The target is the Mu-like prophage protein gp16 from Ruminococcus.

Target sequence: MTTISTSQISRIYAAARDLGMSTKGDGDDLHALVYAVTGKDSIRQLTAAEAREVIRELDKRSAPPDANRRKPAPDPSVYPPGQMTPSQINKCWRLIYSVCESDPSEVPPADRLAGAAERFVGQRPNMMAKNPFRFFTQEQGSQLIESLKRLEYSAEVKKLKRDRKG

Starting nanobody, numbered sequentially along its chain: QWQLVESGGGLVQAGGSLRLSCTASGRTPPVYETGWYRQTAGNEREWVAFISRRGKIFYADSVKGRFTISRDNAKNTVYLQMNSLKPEDTAVYYCARLGFDTDEGVYYLYWGQGTPVTVSS

Backbone model:
Amino acid sequence: MTTISTSQISRIYAAARDLGMSTKGDGDDLHALVYAVTGKDSIRQLTAAEAREVIRELDKRSAPPDANRRKPAPDPSVYPPGQMTPSQINKCWRLIYSVCESDPSEVPPADRLAGAAERFVGQRPNMMAKNPFRFFTQEQGSQLIESLKRLEYSAEVKKLKRDRKG
Amino acid sequence: QWQLVESGGGLVQAGGSLRLSCTASGRTPPVYETGWYRQTAGNEREWVAFISRRGKIFYADSVKGRFTISRDNAKNTVYLQMNSLKPEDTAVYYCARLGFDTDEGVYYLYWGQGTPVTVSS
């Protein structure tokens, strides 16, 4: 069994960044994909064969000659409203897990996310559905993300204060 | 393609113990992140316990010290050990996993069917 090479590691992270995936933190996009494909949560512990499968999956998502992937996304306020995108959904989940890690509470991540959406966007996602955000627009998704970033900052400050007491 | 199946529920006397299991079946990745929820008639589901991909564990205050979440990645199973059970713990218990759909590249929430737990006085 041949272990993953440094070249394969670099390729995986580069492809993920080109796709706009997060690559750090609990529940990040890259490690979620790696786990879904290989059953492992460490890229450095992949075999070379497993790494090739991850690369193949990342390549399927790339539009190989499409340079538009590297352009800044258009301002959502310019385009007609559409459904909240996978990227926005993923960002919301990453942010709420980060909030829960930094500022633990009795309210679980899914319920905290639903409450934040209701409070800051005025719409409660259906957490019993596979995609709770299917009726959210891209603008509502952007609103939610900005609100969650503020909550994450506040949670990080609280964590730093607790750690100094430590 | 895959689903979560809870098991281990039943009838137990107050002060007793039960162990719930949440197993992913089908062609699924191993357990990623799992939460246990419970629901009584006429109420919303309430969160009970959570274990993250990296093994961080969180509990609702109402169950801290009595319930323990753990996982066995080889069996693709997450457990909830429930000790010192009270009548207030009577509910249908559900597991939920935040899973990453590789075809769509997005996090989706997957739920089991539930396993009923009754704690008698």
């Amino acid at each position: 069994m041949t272990t993953i090479s440094t070249s394969q590691i670099s390729r995986i992270y580069a492809a993920a960044r080109d796709l706009g995936m997060s690559t750090k933190g609990d529940g990040d996009d890259l490690h979620a994909l790696v786990y879904a494909v290989t059953g492992k949560d460490s890229i450095r512990q992949l075999t070379a064969a497993e790494a090739r499968e991850v690369i193949r999956e990342l390549d399927k998502r790339s539009a190989p000659p499409d340079a538009n992937r590297r352009k800044p996304a258009p301002d959502p306020s310019v385009y007609p409203p559409g459904q909240m995108t996978p990227s926005q959904i993923n960002k919301c989940w990453r942010l709420i897990y980060s909030v829960c890690e930094s500022d633990p509470s009795e309210v679980p991540p899914a319920d905290r996310l639903a409450g934040a959406a209701e409070r800051f966007v005025g719409q409660r996602p259906n957490m019993m559905a596979k995609n709770p955000f299917r009726f959210f627009t891209q603008e509502q998704g952007s609103q939610l993300i900005e609100s969650l970033k503020r909550l994450e900052y506040s949670a990080e400050v609280k964590k730093l204060k607790r750690d100094r007491k430590g | 393609q895959w689903q979560l199946v809870e098991s281990g529920g039943g009838l137990v006397q107050a002060g007793g113990s039960l162990r719930l299991s949440c197993t992913a079946s089908g062609r699924t990745p191993p357990v990623y992140e799992t939460g246990w929820y419970r629901q009584t008639a006429g109420n919303e589901r309430e969160w009970v316990a959570f274990i993250s991909r990296r093994g961080k564990i969180f509990y609702a205050d109402s169950v801290k010290g009595r319930f323990t979440i753990s996982r066995d990645n080889a069996k693709n199973t997450v457990y909830l050990q429930m000790n010192s059970l009270k009548p207030e713990d009577t509910a249908v218990y559900y597991c939920a996993r935040l899973g990453f759909d590789t075809d769509e590249g997005v996090y989706y929430l997957y739920w089991g069917q539930g396993t009923p737990v009754t704690v008698s006085s």

The structures are computed rather than measured, so read every effect on binding as a prediction.

What happens when the binder's CDR3 loop takes V106L and Y110D?

Result: The variant scores far below its parent, the starting design. V106 rests against target P86 and I89, and Y110 against target K130, but after the replacements no reliable pose emerges. Leucine may fit poorly, or aspartate may be a poor substitute for the ring.

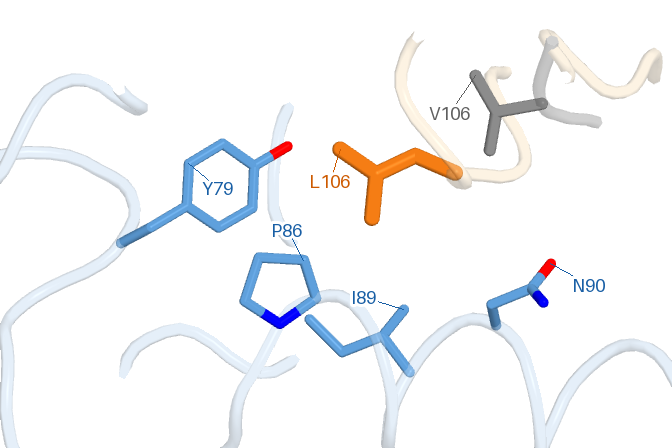
V106L near target P86 and I89, with the old side chain gray, the new one orange and target residues blue. Only one of the repeated predictions is pictured each time, with dashes for its possible hydrogen bonds; only those that persist from model to model count as bonds in the text.

How do G105P and Y108F, also in CDR3, fare?

Result: This is expected to be a weaker binder. In the parent, the G105 backbone hydrogen-bonds to target N90, while Y108 lies against target K130 and N131. Proline restricts the backbone and might disturb that bond, but the variant's placement is too uncertain to tell.

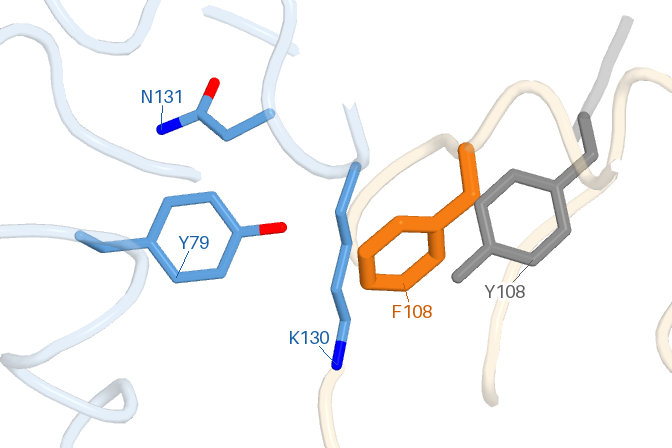
Y108F beside target Y79, K130 and N131.

What about Y108D together with L109S?

Result: By the model, the variant is much less likely to bind. Besides the Y108 contacts, the parent has L109 against target W93 and M127, with a backbone hydrogen bond to target K130. Two small polar side chains probably give up useful nonpolar packing, though there is no dependable pose to check.

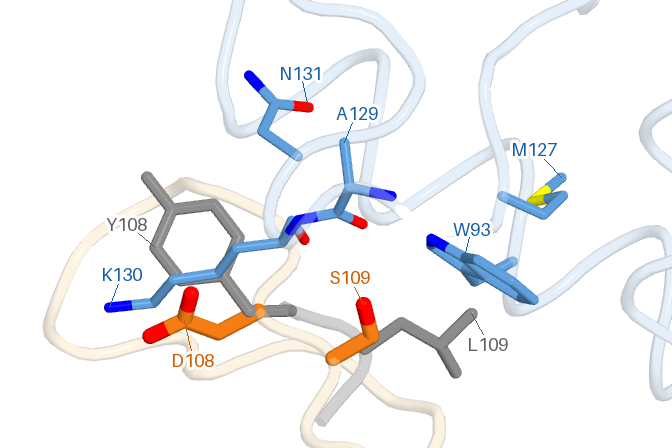
L109S and Y108D laid onto the parent's pose, near target W93, M127, K130 and N131.

What follows from pairing Y107F with Y108G?

Result: The pair is predicted to be about neutral, and the parent stays. Lacking the hydroxyl, F107 loses a hydrogen bond to the target's G27 backbone, yet keeps its backbone bond to target N90 and its packing with N90 and W93. G108 makes no steady contact, and the pose shifts. Neither the hydroxyl at 107 nor the ring at 108 appears essential.

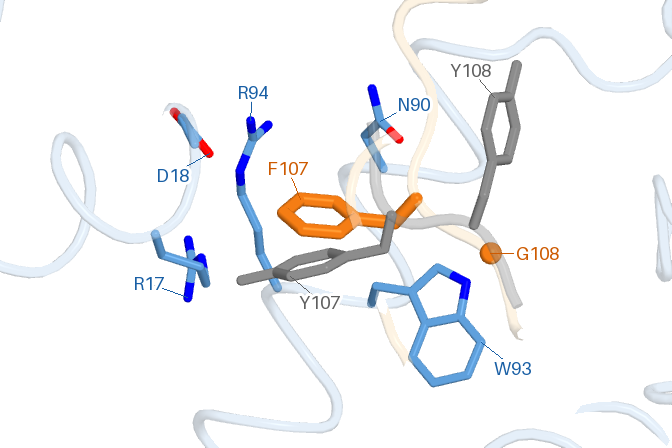
Y107F and Y108G, with the old binder laid onto the new pose, near target N90, W93 and R94.

How does the binder respond to V106W and Y107S?

Result: It is far inferior by the score. A bulky ring replaces the valine that meets target P86 and I89, while serine removes the ring lying against target N90 and W93. Crowding or lost packing could be responsible, but the model cannot place this variant with confidence.

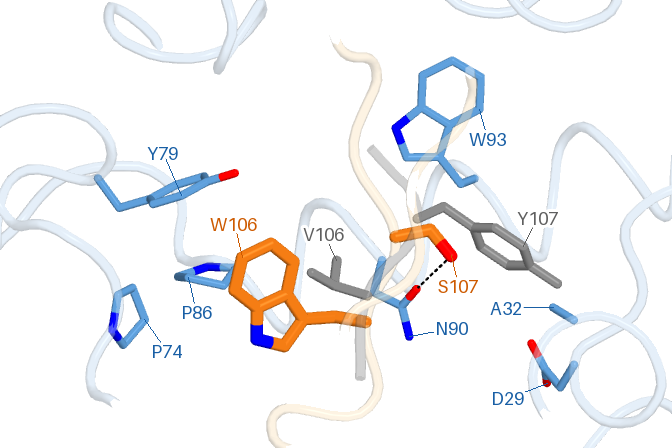
Y107S and V106W among target Y79, P86, N90 and W93.

What if Y107F comes with G105L?

Result: The variant is expected to be a stronger binder and becomes the parent. L105 keeps the backbone bond to target N90 and adds a side chain that reaches target M21 and D29. In a shifted pose, F107 gives up the bond to target G27, holds on to N90 and W93, and also meets the target helix at A32, Y35 and A36. Wider nonpolar packing plausibly explains the gain, though neither replacement is tested alone.

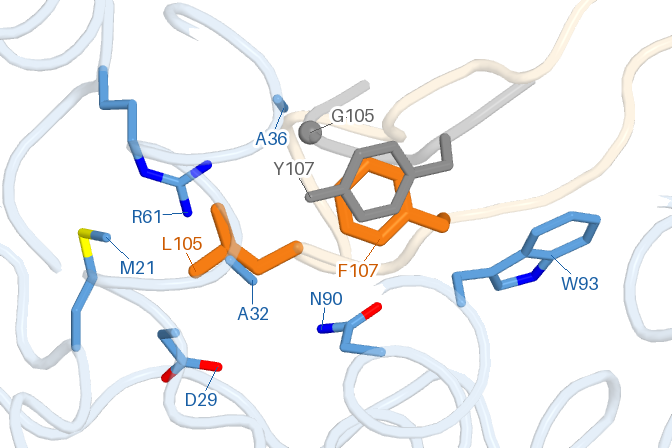
Y107F and G105L with target M21, D29, A32, A36, N90 and W93.

What do E33L in CDR1 and E104F in CDR3 do to this parent?

Result: They are predicted to be strongly deleterious. E33 touches and hydrogen-bonds to target Y97, whereas L33 contacts target P109 instead. E104 bonds to the target's D75 backbone and leans on Y79, while F104 lies along target A73, P74 and D75. Losing the hydrogen bonds may cost more than is gained by removing a negative charge near target D75.

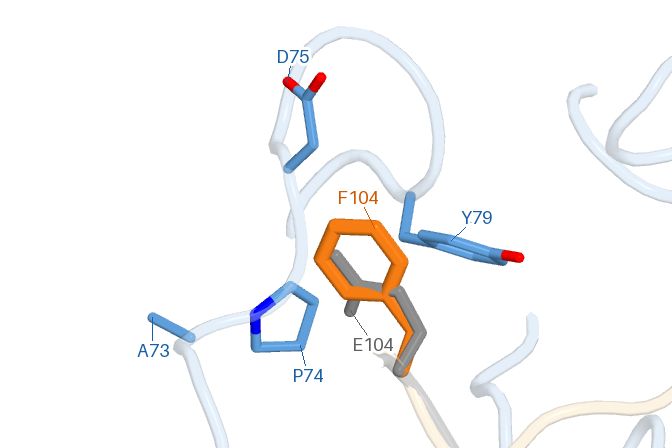
E104F alongside target A73, P74, D75 and Y79.

And E33D on its own?

Result: This variant scores above the parent and takes its place, carrying G105L and Y107F along. D33 makes the same hydrogen bond and packing with target Y97 as E33, so the contacts do not explain the gain. Perhaps the shorter side chain gives up less freedom in forming the bond.

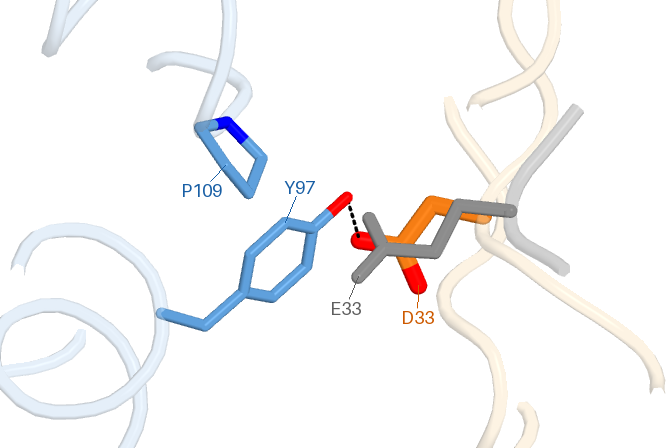
E33D next to target Y97 and P109.

What is the effect of F100Y in CDR3?

Result: The design is less likely to bind, by the model. F100 sits on a nonpolar stretch of target helix formed by A32, L33 and A36. Y100 exchanges target A36 for D29, the pose moves, and binder D101 loses its salt bridge to target K130. The added hydroxyl may be a poor match for this greasy patch.

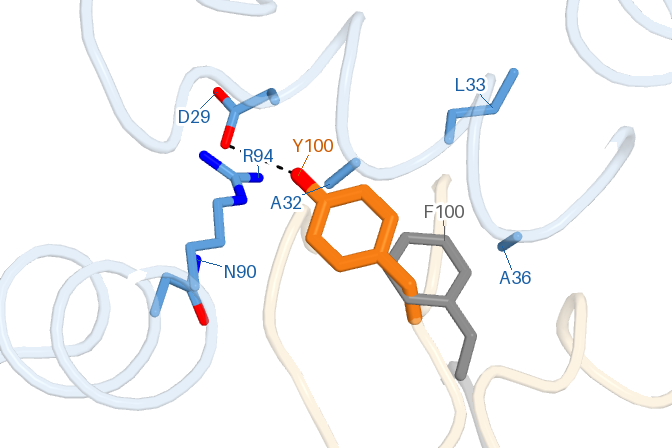
F100Y near target D29, A32, L33 and A36.

How do the CDR3 replacements L98P and L105N compare with the parent?

Result: Together they are inferior by the score. L98 spans target W93 and Y97, but proline reaches only W93. N105 retains the backbone bond to target N90 without the leucine's contacts, which in this parent are target M21, D29 and R61. As the pose shifts, binder F100 also leaves its helix patch. A new salt bridge from binder E104 to target K130 apparently cannot offset the lost packing.

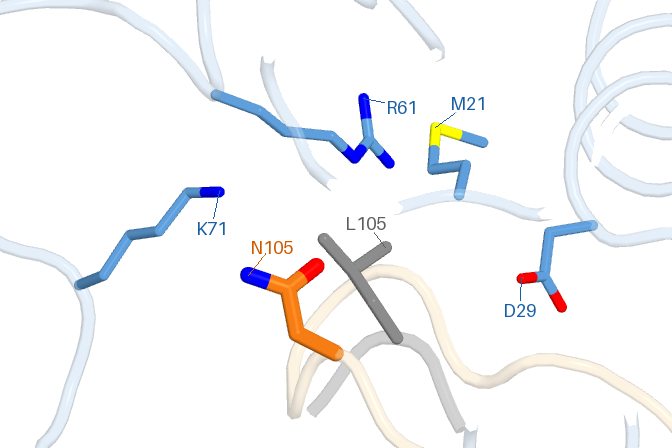
L105N with target M21, D29, R61 and K71.

What does P30I do in CDR1?

Result: The replacement is predicted to be deleterious. P30 nestles against target A36 and V37, whereas I30 meets target M21, A32 and L33 in an altered pose. The salt bridge from binder D101 to target K130 disappears, as does the bond from binder E104 to target D75. Proline's rigidity may help keep the binder seated for those contacts.

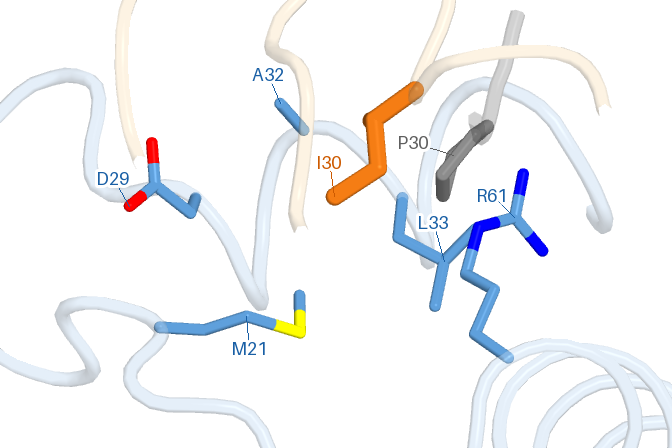
P30I, with the old binder laid onto the new pose, near target M21, A32 and L33.

What comes of combining F58K in CDR2 with Y108G?

Result: The variant scores about level with the parent and is not carried forward. F58 lies against target S105 and E106; K58 still touches E106 and hydrogen-bonds to the target backbone at S105 and V107. Target K130 loses both its contact with binder residue 108 and its salt bridge to binder D101. Gains and losses may cancel, or both positions may simply be tolerant.

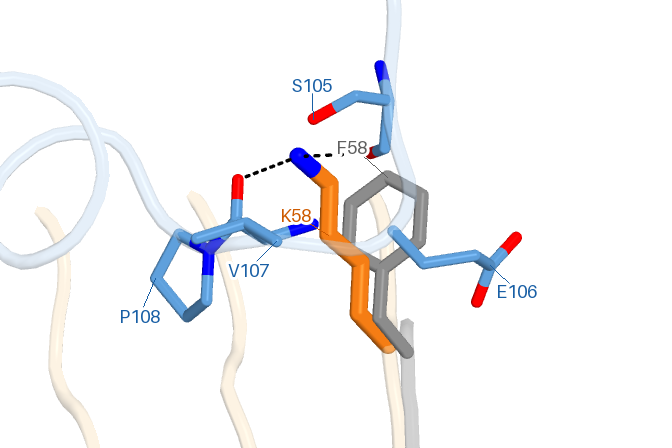
F58K beside target S105, E106, V107 and P108.

Where do R53S in CDR2 and F107M in CDR3 leave the design?

Result: It is expected to be a weaker binder. R53 hydrogen-bonds to the target's T38 backbone, while the short serine finds no lasting partner. M107 keeps the backbone bond to target N90 and touches A32 and W93, but lacks the ring's packing with target Y35, A36 and N90. A flat ring may fill this space better, although the lost arginine bond could matter as much.

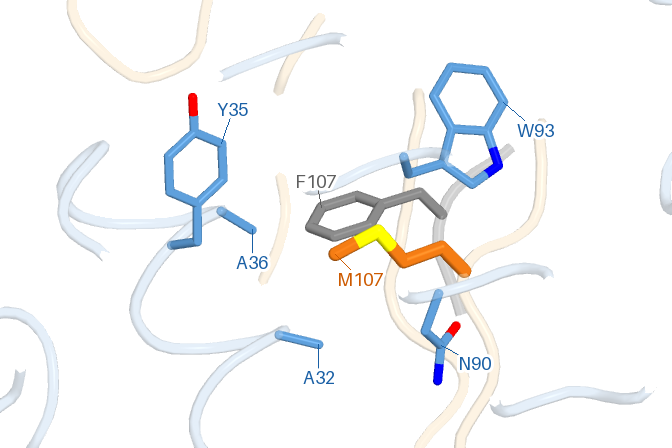
F107M among target A32, Y35, A36, N90 and W93.

What happens with D103E in CDR3?

Result: The variant scores below the parent. D103 only grazes target R61, whereas E103 forms a backbone hydrogen bond to it, and CDR1 gains contacts with target Y35 and G39. However, binder L105 parts from target D29, and binder F107 from target Y35 and A36. That packing may be worth more than the new contacts.

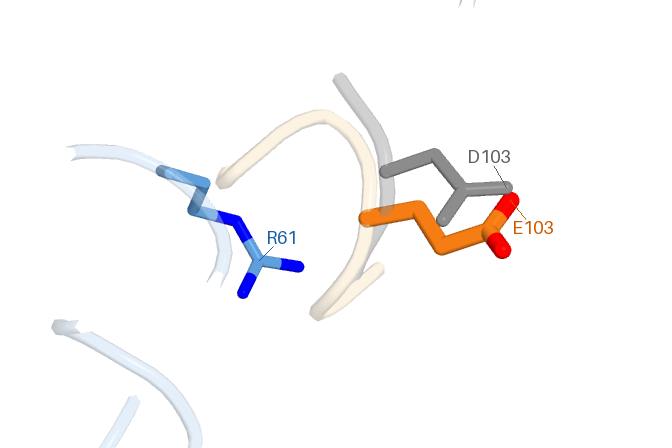
D103E next to target R61.

How does a variant with D33I and D101W fare?

Result: It is far less likely to bind, by the model. The parent's D33 hydrogen-bonds to target Y97, and its D101 forms a salt bridge with target K130. Neither hydrophobic replacement can reproduce the interaction it displaces. That is a likely cause, but no trustworthy pose is found, and the two effects cannot be separated.

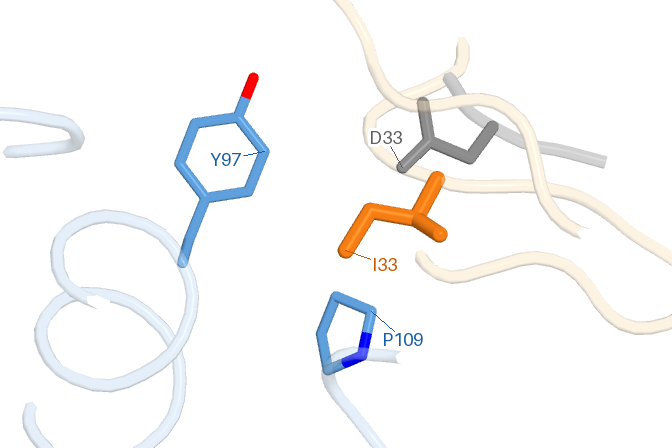
D33I near target Y97 and P109.

What if L98V accompanies F100Y?

Result: By the score, the combination is inferior. V98 keeps target W93 but falls short of Y97. This time Y100 retains the phenylalanine's contacts with target A32, L33 and A36, while binder L105 loses target M21 and binder F107 loses target Y35. The cost may come from thinner packing across the loop.

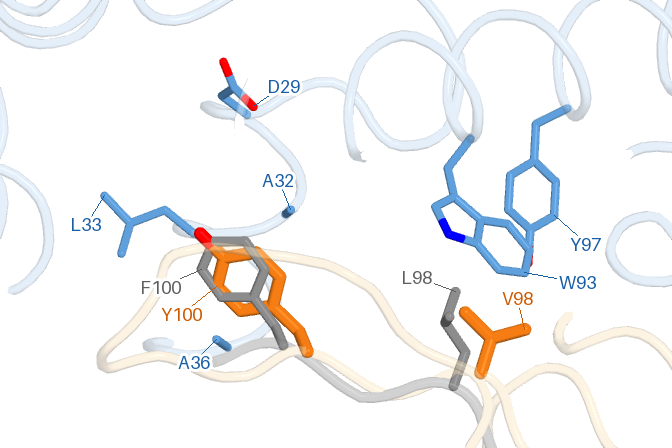
F100Y and L98V with target A32, L33, A36, W93 and Y97.

And L98V with L105G?

Result: This is expected to be a much weaker binder. V98 again misses target Y97, and G105 keeps the backbone bond to target N90 but has no side chain for M21, D29 and R61. The pose shifts, taking binder F100 off target A32 and L33. Since the previous variant shares L98V and suffers less, the comparison suggests that the leucine at 105 matters considerably.

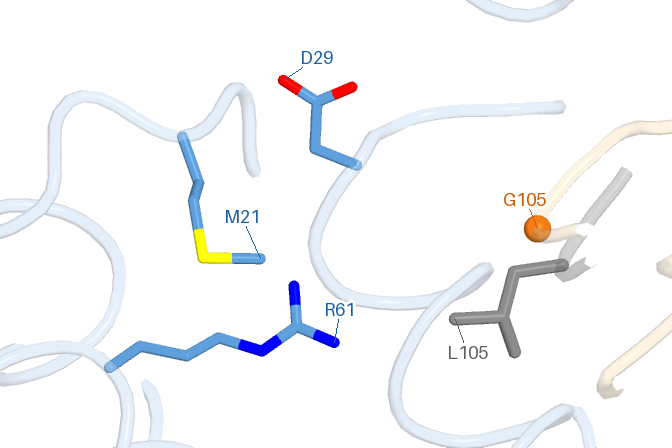
L105G beside target M21, D29 and R61.

What do Y32I in CDR1 and L105R bring?

Result: The pair is predicted to be deleterious. Y32 touches target A36, while I32 has no stable contact. R105 preserves the backbone bond to target N90, but loses the leucine's packing and puts a positive charge near target K71. The binder also moves, breaking its D101 salt bridge to target K130. Repulsion and lost packing may both contribute.

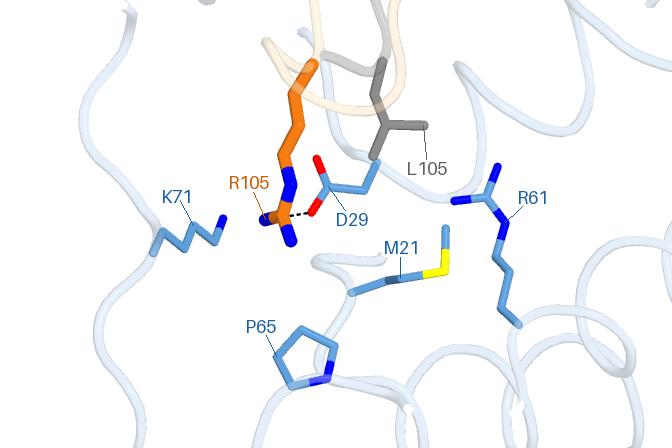
L105R near target M21, D29, R61 and K71.

Which design comes out best overall?

It is the nanobody carrying E33D, G105L and Y107F, which scores far above the starting design and has a confidently modelled interface.

Final sequence: QWQLVESGGGLVQAGGSLRLSCTASGRTPPVYDTGWYRQTAGNEREWVAFISRRGKIFYADSVKGRFTISRDNAKNTVYLQMNSLKPEDTAVYYCARLGFDTDELVFYLYWGQGTPVTVSS

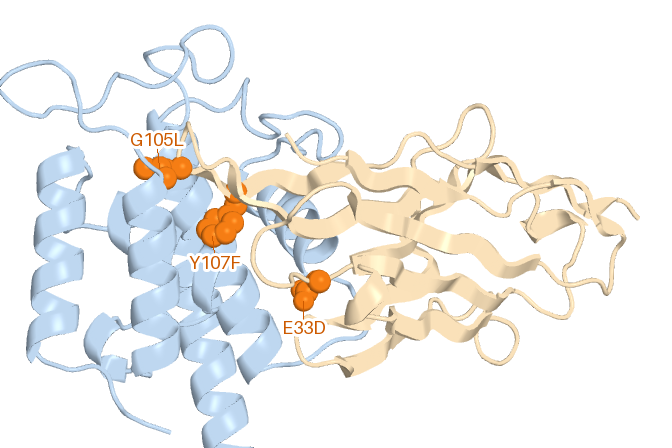
The whole final complex, with the target pale blue, the binder pale orange and the side chains of E33D, G105L and Y107F as orange spheres.

What does this target want from a binder?

The predictions favor a CDR3 that lays nonpolar side chains across the target's helices. They prefer leucine at 105, against target M21, D29 and R61, and phenylalanine at 107, between target Y35, A36 and W93, with both backbones bonded to target N90. Around them, binder L98 spans target W93 and Y97, F100 covers target A32, L33 and A36, V106 meets target P86 and I89, and L109 meets target W93 and M127. In CDR1, proline is favored over isoleucine at 30.

The favored polar contacts are a short acid at binder position 33 for target Y97 and, less certainly, binder D101 for target K130 and binder R53 for the target's T38 backbone. Binder positions 58 and 108 look more permissive.

The predictions argue against tyrosine at 100 and glutamate at 103. On the evidence of paired replacements only, they also disfavor hydrophobic residues at 33, shorter side chains at 98, glycine, asparagine or arginine at 105, extra bulk at 106, and serine at 107 or 109. A new contact appears to be of little use when it comes at the expense of the CDR3 packing.